# Questions for a binder of a nucleotidyltransferase family protein

The target is a nucleotidyltransferase family protein from the Terrabacteria group, perhaps one domain of it: MSGLPDLRSILDPIPWAVVGAMAARYYMPERATLDLDIAIHAGDGPEVRRRLREAGFQYEGELVIPGSSWISPEGVPLDVLELHDPWAEEALEAAQGNRDEAGFPILPMSYLILMKFEAGRLQSLADIARMLGQATPEQFQVVRDLFQRYRPADLGDLESLWLLGRMERMGPGEGTP

The binder at the start is a 77-residue miniprotein: MATIDEILDIVIRAYKLIVRYLSEDDFSEEILEGIKSARAVIEKLKEKPEDGDYDIDDLIEAMRLIMRILELAEKKR

The two are predicted to dock like this:
């Protein structure tokens, strides 16, 4: 967190959320990363880009998915994902009540898992399994309900990743329930 | 809760998901060898005799190989 740009003062009250590796780190153990990824609703794209430019961010180009890449005045890379999904607005609103110690809104675990599953990359499956392995039954049920709504055909795959994540925790030293 | 047969089905499903999500960006000697090894153990498990003991060590090995593939993919990125 030290050395990160003050995105709250730049972006608030526009709904935004930390996503990617930093958000995954919030929900699971992993090594530190310097990558800063945030998400906004696609409709806020032009205003967010204007605010970043006015705050001294250097535009680096378009992402391969909807969004843009920037470098902060402090030299920190920032990717801004512009969400078009039907769940984007609800996810970003929920993130406003889900903040880390620095006050940064973090995408709720259920939507983060949905995003990572949609990304379709093998590394994302590892993140999903580990987040699910840390999840309570209630947290997993929230994820399952979200998949039932938006990706019902993928429920079986989600459950397989959940079991793999739990098995990793139950390996040689299965802990107390 | 889950029987050994149910756990095997879940492991097979997870293996198939990994193969479906494999892309050229994931190609490494270690990942591809891991996939071949996991497939071999899973096929061995599918051939278990109906009246014989289930080889739990092979099931555990299949799970460990699948998790190693995921770990390799995470570290590569």
């Amino acid at each position: 967190m030290s050395g990160l740009p003050d995105l709250r003062s730049i972006l608030d009250p526009i709904p935004w959320a930390v996503v990617g590796a930093m958000a995954a780190r919030y929900y699971m153990p992993e090594r530190a990363t310097l990558d800063l990824d945030i998400a906004i609703h696609a409709g806020d794209g032009p205003e967010v880009r204007r605010r970043l430019r006015e705050a001294g961010f250097q535009y680096e180009g378009e992402l391969v998915i909807p969004g843009s890449s920037w470098i902060s005045p402090e030299g920190v890379p920032l990717d801004v994902l512009e969400l078009h999904d039907p769940w984007a607005e609800e996810a970003l609103e929920a993130a406003q009540g889900n903040r880390d110690e620095a006050g940064f809104p973090i995408l709720p675990m259920s939507y983060l898992i949905l995003m990572k599953f949609e990304a379709g990359r093998l590394q994302s499956l590892a993140d999903i399994a580990r987040m699910l392995g840390q999840a309570t039954p209630e947290q997993f049920q929230v994820v399952r309900d979200l998949f039932q709504r938006y990706r019902p055909a993928d429920l079986g795959d989600l459950e397989s990743l959940w079991l793999l994540g739990r098995m990793e925790r139950m390996g040689p030293g299965e802990g107390t329930p | 809760m889950a029987t050994i047969d149910e756990i095997l089905d879940i492991v097979i499903r997870a293996y198939k998901l990994i193969v479906r999500y494999l892309s050229e960006d994931d190609f490494s000697e270690e990942i591809l060898e891991g996939i071949k090894s996991a497939r071999a153990v899973i096929e061995k498990l599918k051939e278990k005799p109906e009246d014989g003991d289930y080889d739990i060590d092979d099931l555990i090995e299949a799970m460990r190989l699948i998790m190693r593939i995921l770990e390799l993919a995470e570290k590569k990125r």

Structures and outcomes here are computed, not measured: each edit is judged by comparing how well a structure prediction model rates the interface with and without it.

## A to G at position 14 and A to L at position 73

What happens when a small alanine in the binder's helix 1 shrinks to glycine, while another in helix 3 grows into leucine? This mutant is less likely to bind, by the model, so the starting design stays the best design so far. Why? The contacts cannot say, because neither design settles into a trustworthy pose on the target. Glycine does tend to loosen helices, which may contribute, but the two edits come together and neither can be blamed alone.

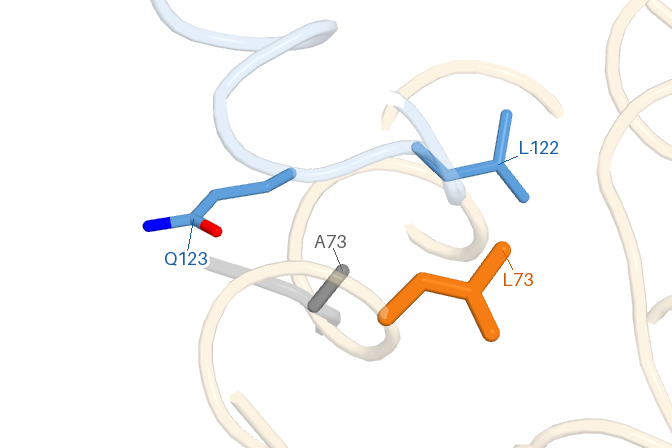
A to L at position 73, with the old side chain in gray, the new one in orange and the target's L122 and Q123 in blue. In every panel, a dashed line is a polar contact in that particular model; the text follows the consensus of the predictions, so the two can differ.

## I to Y at position 60

Now take helix 3 of the binder and swap a greasy isoleucine for a tyrosine, which is larger and aromatic. Does the extra size help? Yes: the model makes this mutant more likely to bind, and it becomes the best design so far. I60 had no dependable contact to describe. Y60 rests against the target's M167, so the likely gain is a broad ring covering a greasy methionine.

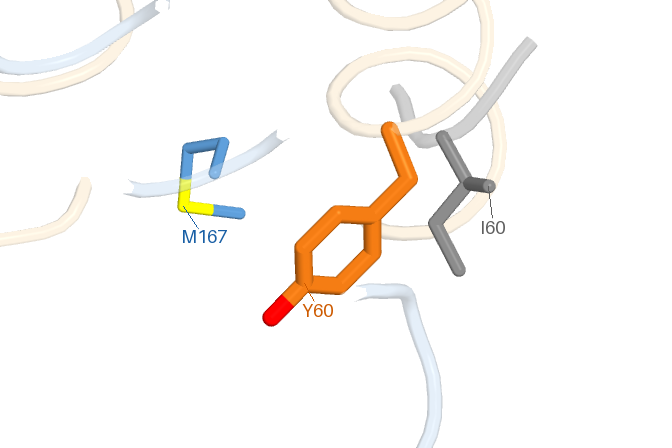
I to Y at position 60, shown beside the target's M167.

## I to Q at position 7 and I to L at position 10

Two isoleucines near the start of helix 1 change together, one to polar glutamine and one to leucine, its equally greasy isomer. Is losing a greasy residue a mistake here? By the model, this mutant is far more likely to bind, and both edits are carried forward. Position 7 makes only a light contact with the target's L163, before and after. At position 10, isoleucine lies against S160 and L163, and its backbone hydrogen-bonds to S160. Leucine keeps both side-chain neighbors and adds E159, though that backbone bond is not seen in this mutant. Elsewhere, the binder's L17 now reaches F117, and its M63 meets L163 and L164. The broader greasy contact probably helps, but the pair cannot be split into separate credits.

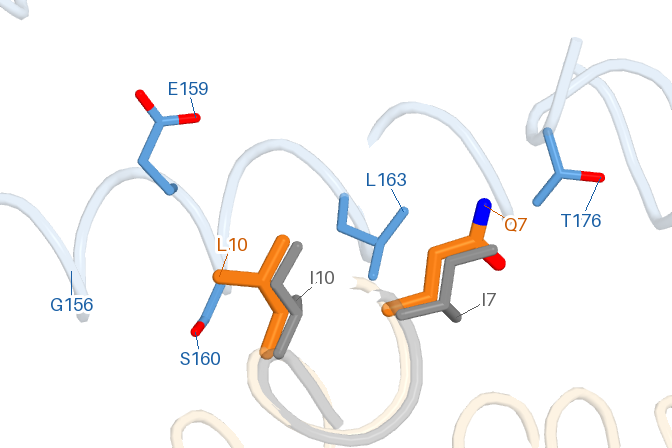
I to Q at position 7 and I to L at position 10, with the target's G156, E159, S160, L163 and T176.

## E to P at position 71

What does a proline do inside helix 3, in place of a glutamate? It makes the mutant far less likely to bind, by the model, and the edit is dropped. E71 is not obviously precious at this stage: it sits near the target's E168, and two negative charges repel. Yet with P71 the model no longer finds a pose it trusts. Since proline disrupts helices, the likeliest harm is to the binder's own shape rather than to one contact.

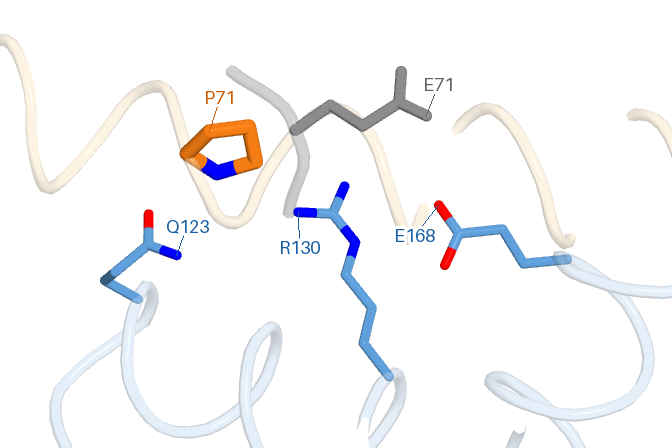
E to P at position 71, near the target's Q123, R130 and E168.

## Q to Y at position 7 and L to M at position 17

If tyrosine helps at position 60, might it help at position 7 too, alongside a swap of leucine for the more flexible methionine at position 17, also in helix 1? Here the mutant comes out far less likely to bind, by the model, and the best design so far is unchanged. Y7 actually makes fuller contact with the target's L163 than Q7 does. Position 17 tells another story: L17 touches F117, L125, D157 and L161, while M17 keeps only D157 and L161. The lost greasy contact may outweigh the gain at position 7, although the edits are not tested apart.

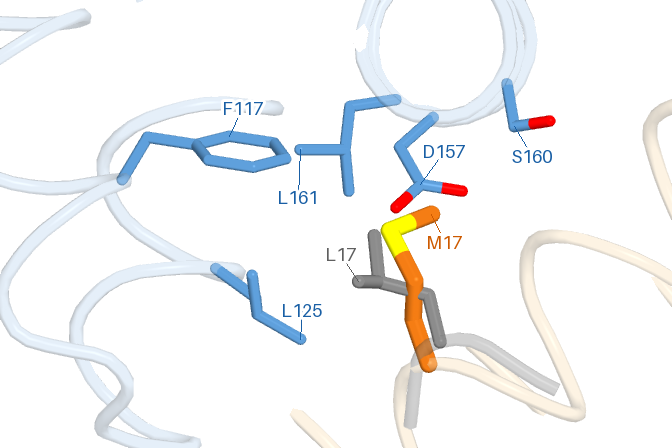
L to M at position 17, with the target's F117, L125, D157, S160 and L161.

## I to W at position 18 and A to S at position 73

What if helix 1 gets the largest side chain of all, tryptophan for isoleucine, while helix 3 trades a small alanine for a small, polar serine? The model rates this mutant far less likely to bind, and neither edit is kept. Before the change, I18 and A73 both lie against the target's L122, one from each helix. Afterwards no reliable pose remains. Tryptophan may be too bulky for a place shared by two helices, but serine changes at the same moment, so the cause stays open.

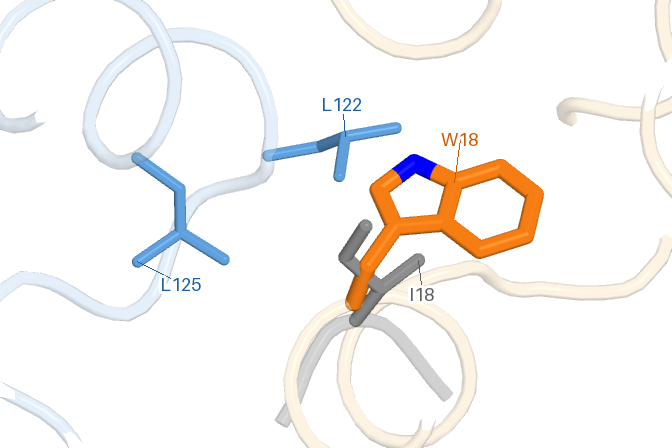
I to W at position 18, with the target's L122 and L125.

## R to H at position 20

Arginine carries a firm positive charge, while histidine is smaller and often neutral. Can histidine stand in at position 20 of helix 1? It cannot, by the model: the mutant is far less likely to bind. R20 forms a salt bridge with the target's D157, and H20 makes no steady contact at all. The binder's L17 also loses F117, while its M67 picks up A129. The missing charge pair is the plainest explanation.

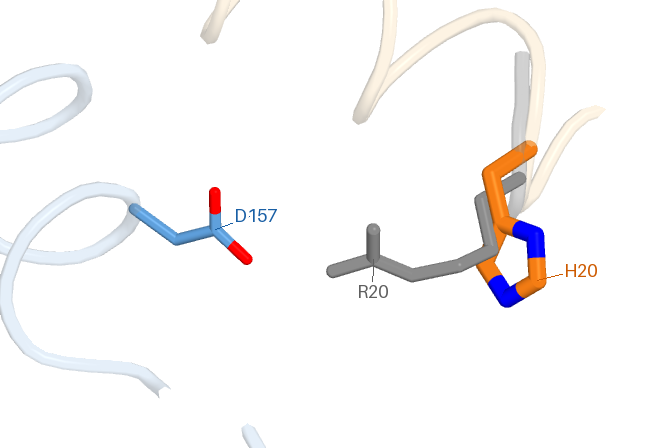
R to H at position 20, facing the target's D157.

## R to Y at position 13 and Y to N at position 60

Suppose one edit removes a positive charge from helix 1 and the other takes the tyrosine at position 60 and makes it a small, polar asparagine. How much does the design suffer? Heavily: this mutant is far less likely to bind, by the model, and the best design so far stands. R13 rests against G156, D157 and S160 and pairs its charge with D157. Y60 at this point covers P172 and T176. With both replaced, the model has no pose it trusts. Losing a charge pair and an aromatic contact together would fit the result, but not show which matters more.

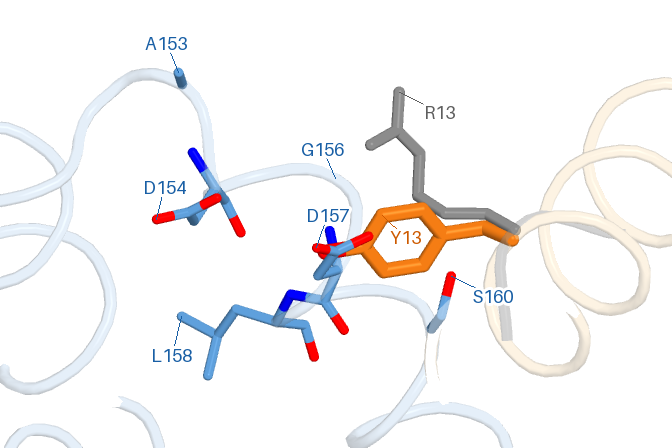
R to Y at position 13, with the mutant laid onto the earlier design's pose beside the target's A153, D154, G156, D157, L158 and S160.

## R to S at position 20

Back to position 20: would serine, small and uncharged, be gentler than histidine? The mutant is still less likely to bind, by the model, though the drop is not as large. Again the salt bridge to D157 disappears, and S20 finds no steady partner. Two different replacements, each tried alone, now point the same way, which suggests that this spot favors a positive charge opposite the target's aspartate.

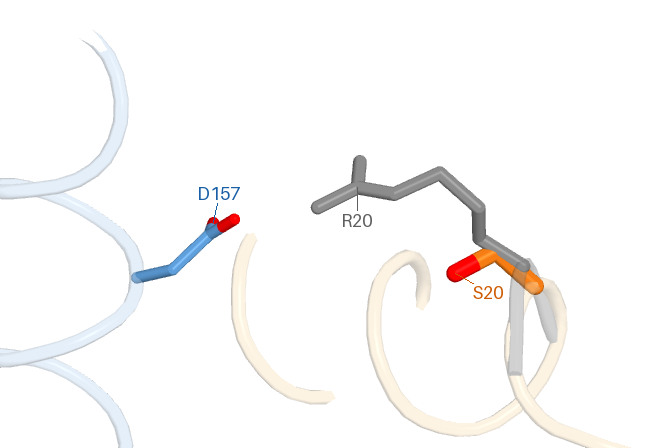
R to S at position 20, facing the target's D157.

## R to N at position 13

Position 13 also has an arginine paired with D157. Must its charge be kept as well, or can a short, neutral asparagine serve? It can: by the model this mutant is more likely to bind, and N13 joins the best design so far. The salt bridge goes, but the side chain of N13 hydrogen-bonds to the backbone of G156 and to D157 and S160. L17 loses its touch on F117, evidently a tolerable cost. A compact polar group seems to suit this polar patch, perhaps because R20 still supplies a charge for D157.

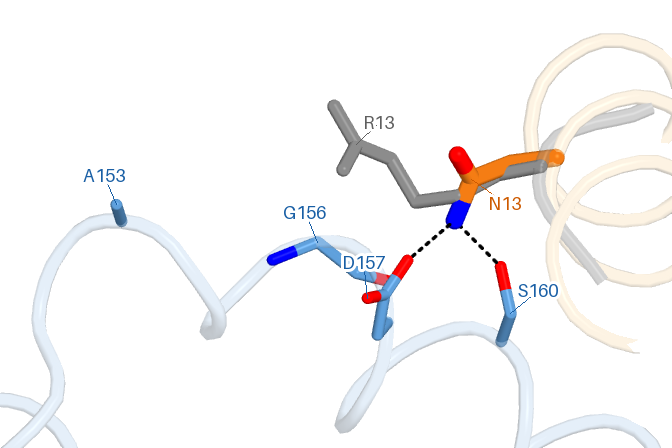
R to N at position 13, with the target's A153, G156, D157 and S160.

## Y to K at position 21 and L to W at position 70

Helix 1 now swaps a tyrosine for a long, charged lysine, and helix 3 a leucine for a tryptophan. Does more reach mean more grip? By the model, this mutant is far less likely to bind. W70 does gain neighbors, adding A129, L161 and L164 to L122, L125 and A126. K21, though, keeps only L125, where Y21 had touched G120, R121, L122 and L125 and hydrogen-bonded to the backbone of F117. Other contacts reshuffle too: M63 loses L163 and I66 loses L164. The loss around position 21 may be costly, but W70 could equally be forcing the shuffle.

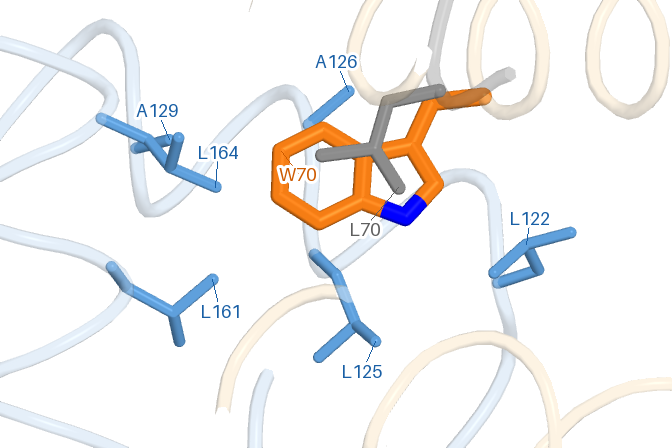
L to W at position 70, with the target's L122, L125, A126, A129, L161 and L164.

## L to V at position 17 and M to Y at position 67

Could a leucine in helix 1 be trimmed to valine if a methionine in helix 3 grows into tyrosine? The exchange fails by the model, leaving the mutant far less likely to bind. V17 holds on to D157 but gives up L125 and L161. Y67 meets the same L164 and E168 as M67 did, and the binder's E71 loses its salt bridge with R130. Valine's shorter reach probably explains the first loss; how much each edit costs is unknown.

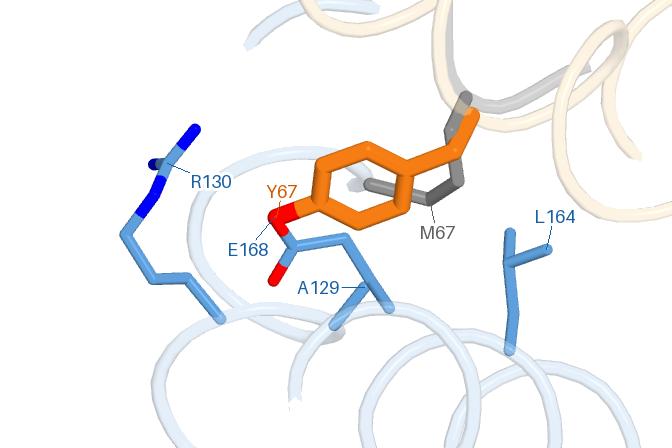
M to Y at position 67, with the target's A129, R130, L164 and E168.

## Y to R at position 21 and E to K at position 74

Position 21 returns, this time with arginine, while a glutamate late in helix 3 flips its charge to lysine. Would you expect trouble, given what came with K21? The model says otherwise: this mutant is more likely to bind, and both edits are kept. Unlike K21, R21 retains the hydrogen bond to the backbone of F117 and its contacts with G120, L122 and L125. At position 74, glutamate paired with R31 and R130 but sat near the like-charged D127. K74 pairs with E30 and D127 instead, with R130 now the uncomfortable neighbor. The charge pattern may suit the site better, though the gain belongs to the pair.

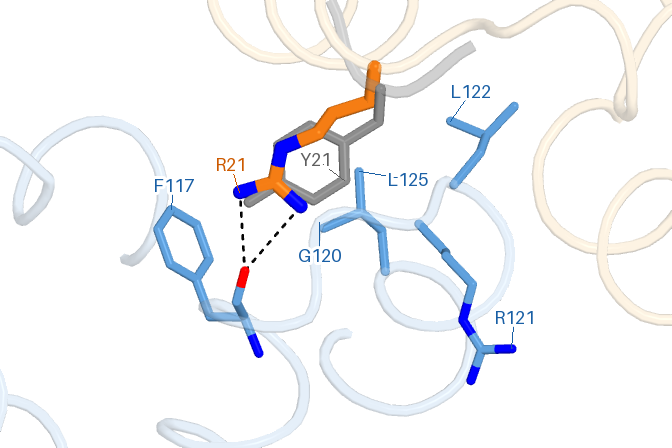
Y to R at position 21, with the target's F117, G120, R121, L122 and L125.

## L to V at position 70 and E to Q at position 71

Side by side in helix 3, leucine loses a little bulk and glutamate loses its charge. Are such modest edits harmless? Not quite: the mutant is less likely to bind, by the model. V70 still touches L122, L125 and A126. Q71, however, gives up the salt bridge to R130 for faint contacts with A126, R130 and E168. The lost charge pair is the clearer suspect, without being proved guilty.

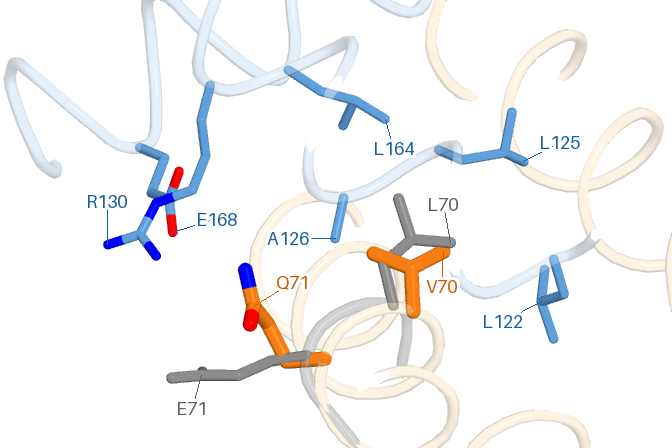
L to V at position 70 and E to Q at position 71, with the target's L122, L125, A126, R130, L164 and E168.

## E to K at position 24 and L to V at position 70

What if the same valine comes with a charge flip in the loop after helix 1? This mutant, too, is less likely to bind, by the model. Position 24 has no steady contact either way. V70 keeps L122 and A126 but misses L125, and M63 trades L163 for E168, while L59 gains M167. Less greasy cover from valine is a reasonable guess, with the loop edit's share unresolved.

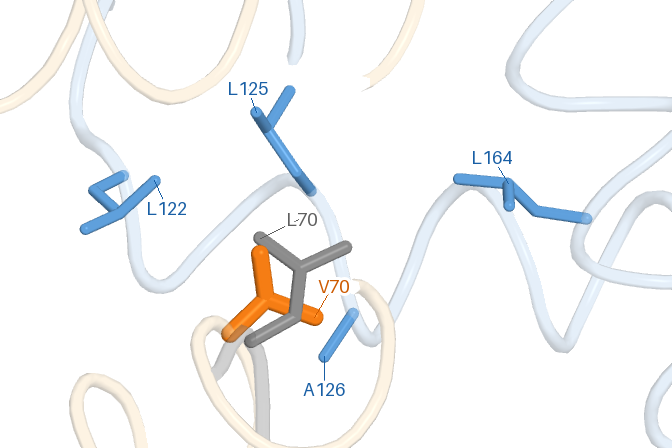
L to V at position 70, with the target's L122, L125, A126 and L164.

## I to Q at position 56

Does it matter if a greasy isoleucine early in helix 3 turns polar? Hardly: the mutant is about as likely to bind, by the model, and the best design so far is kept. Neither side chain has a steady contact with the target, which fits the flat result.

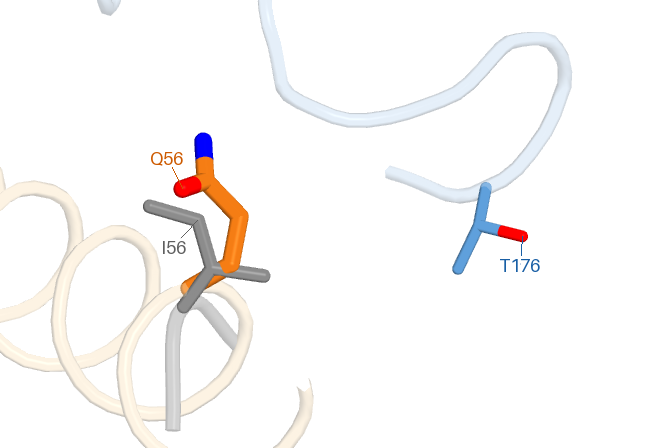
I to Q at position 56, near the target's T176.

## A to D at position 14 and A to G at position 73

Can a small alanine in helix 1 become a charged aspartate, while A73 shrinks to glycine? By the model, this mutant is far less likely to bind, even though D14 looks busy. It hydrogen-bonds to S160 and to the backbone of L161, and still touches L164. But the whole pose shifts: L10 loses its backbone bond to S160, N13 its bond to the backbone of G156, and R21 its contact with L122. G73 only grazes L122 and Q123. New bonds evidently do not repay the old ones here, and the edits cannot be separated.

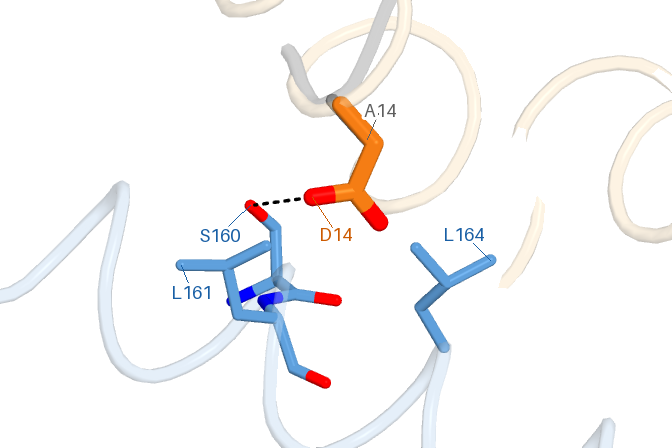
A to D at position 14, with the target's S160, L161 and L164.

## L to V at position 22

Last, a leucine just after helix 1 becomes the slightly smaller valine. Does the trim show? The mutant is about as likely to bind, by the model, and L22 stays. V22 in fact meets the target's L122 more fully than L22 does, so that extra contact appears to add little.

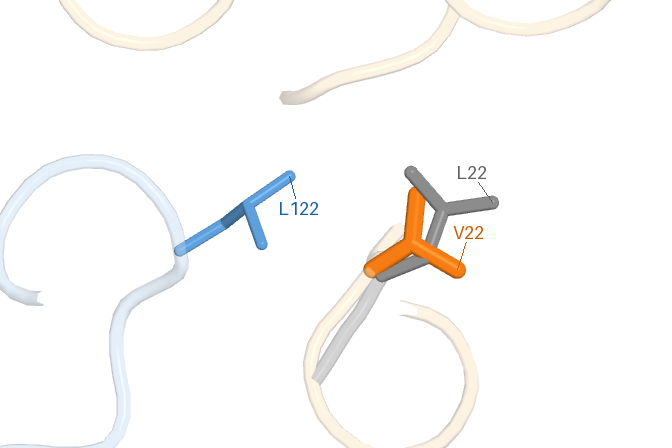
L to V at position 22, beside the target's L122.

## What this target wants from a binder

The overall best is the design carrying Q7, L10, N13, R21, Y60 and K74, far more likely to bind than the start, by the model: MATIDEQLDLVINAYKLIVRRLSEDDFSEEILEGIKSARAVIEKLKEKPEDGDYDIDDLYEAMRLIMRILELAKKKR

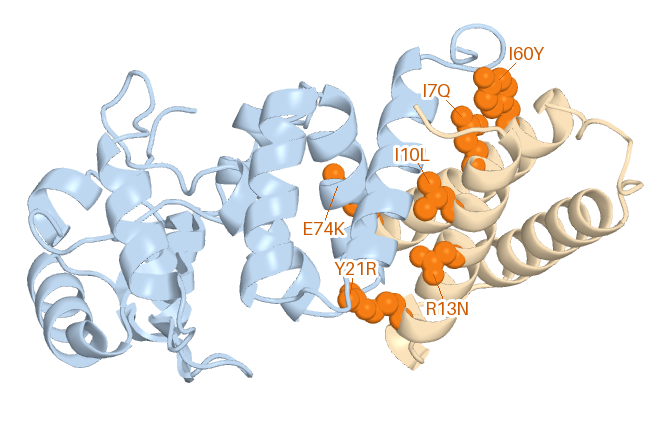
The whole final complex, with the target in pale blue, the binder in pale orange and the side chains that differ from the start as orange spheres.

What do the predictions favor? First, a greasy seam between helices 1 and 3. The binder's L10, L17, M63, I66, M67 and L70 cover target residues such as L122, L125, L161, L163 and L164. Leucine looks best at 17 and 70, since every replacement tried there did worse, though always beside another edit. Y60, a gain on its own, adds an aromatic contact with M167.

Second, matched charge and polarity at the rim. R20 should stay positive opposite D157, the best-supported lesson here. N13 suits the polar patch of G156, D157 and S160. R21 and K74 are favored as a pair, and E71 probably earns its place by pairing with R130.

What should be avoided? Proline at 71, and any loss of charge at 20. Be wary of bulk at 18 and of changes to the small alanines at 14 and 73: all did worse, but never alone. And do not count contacts blindly, because several mutants gained neighbors and still fell behind.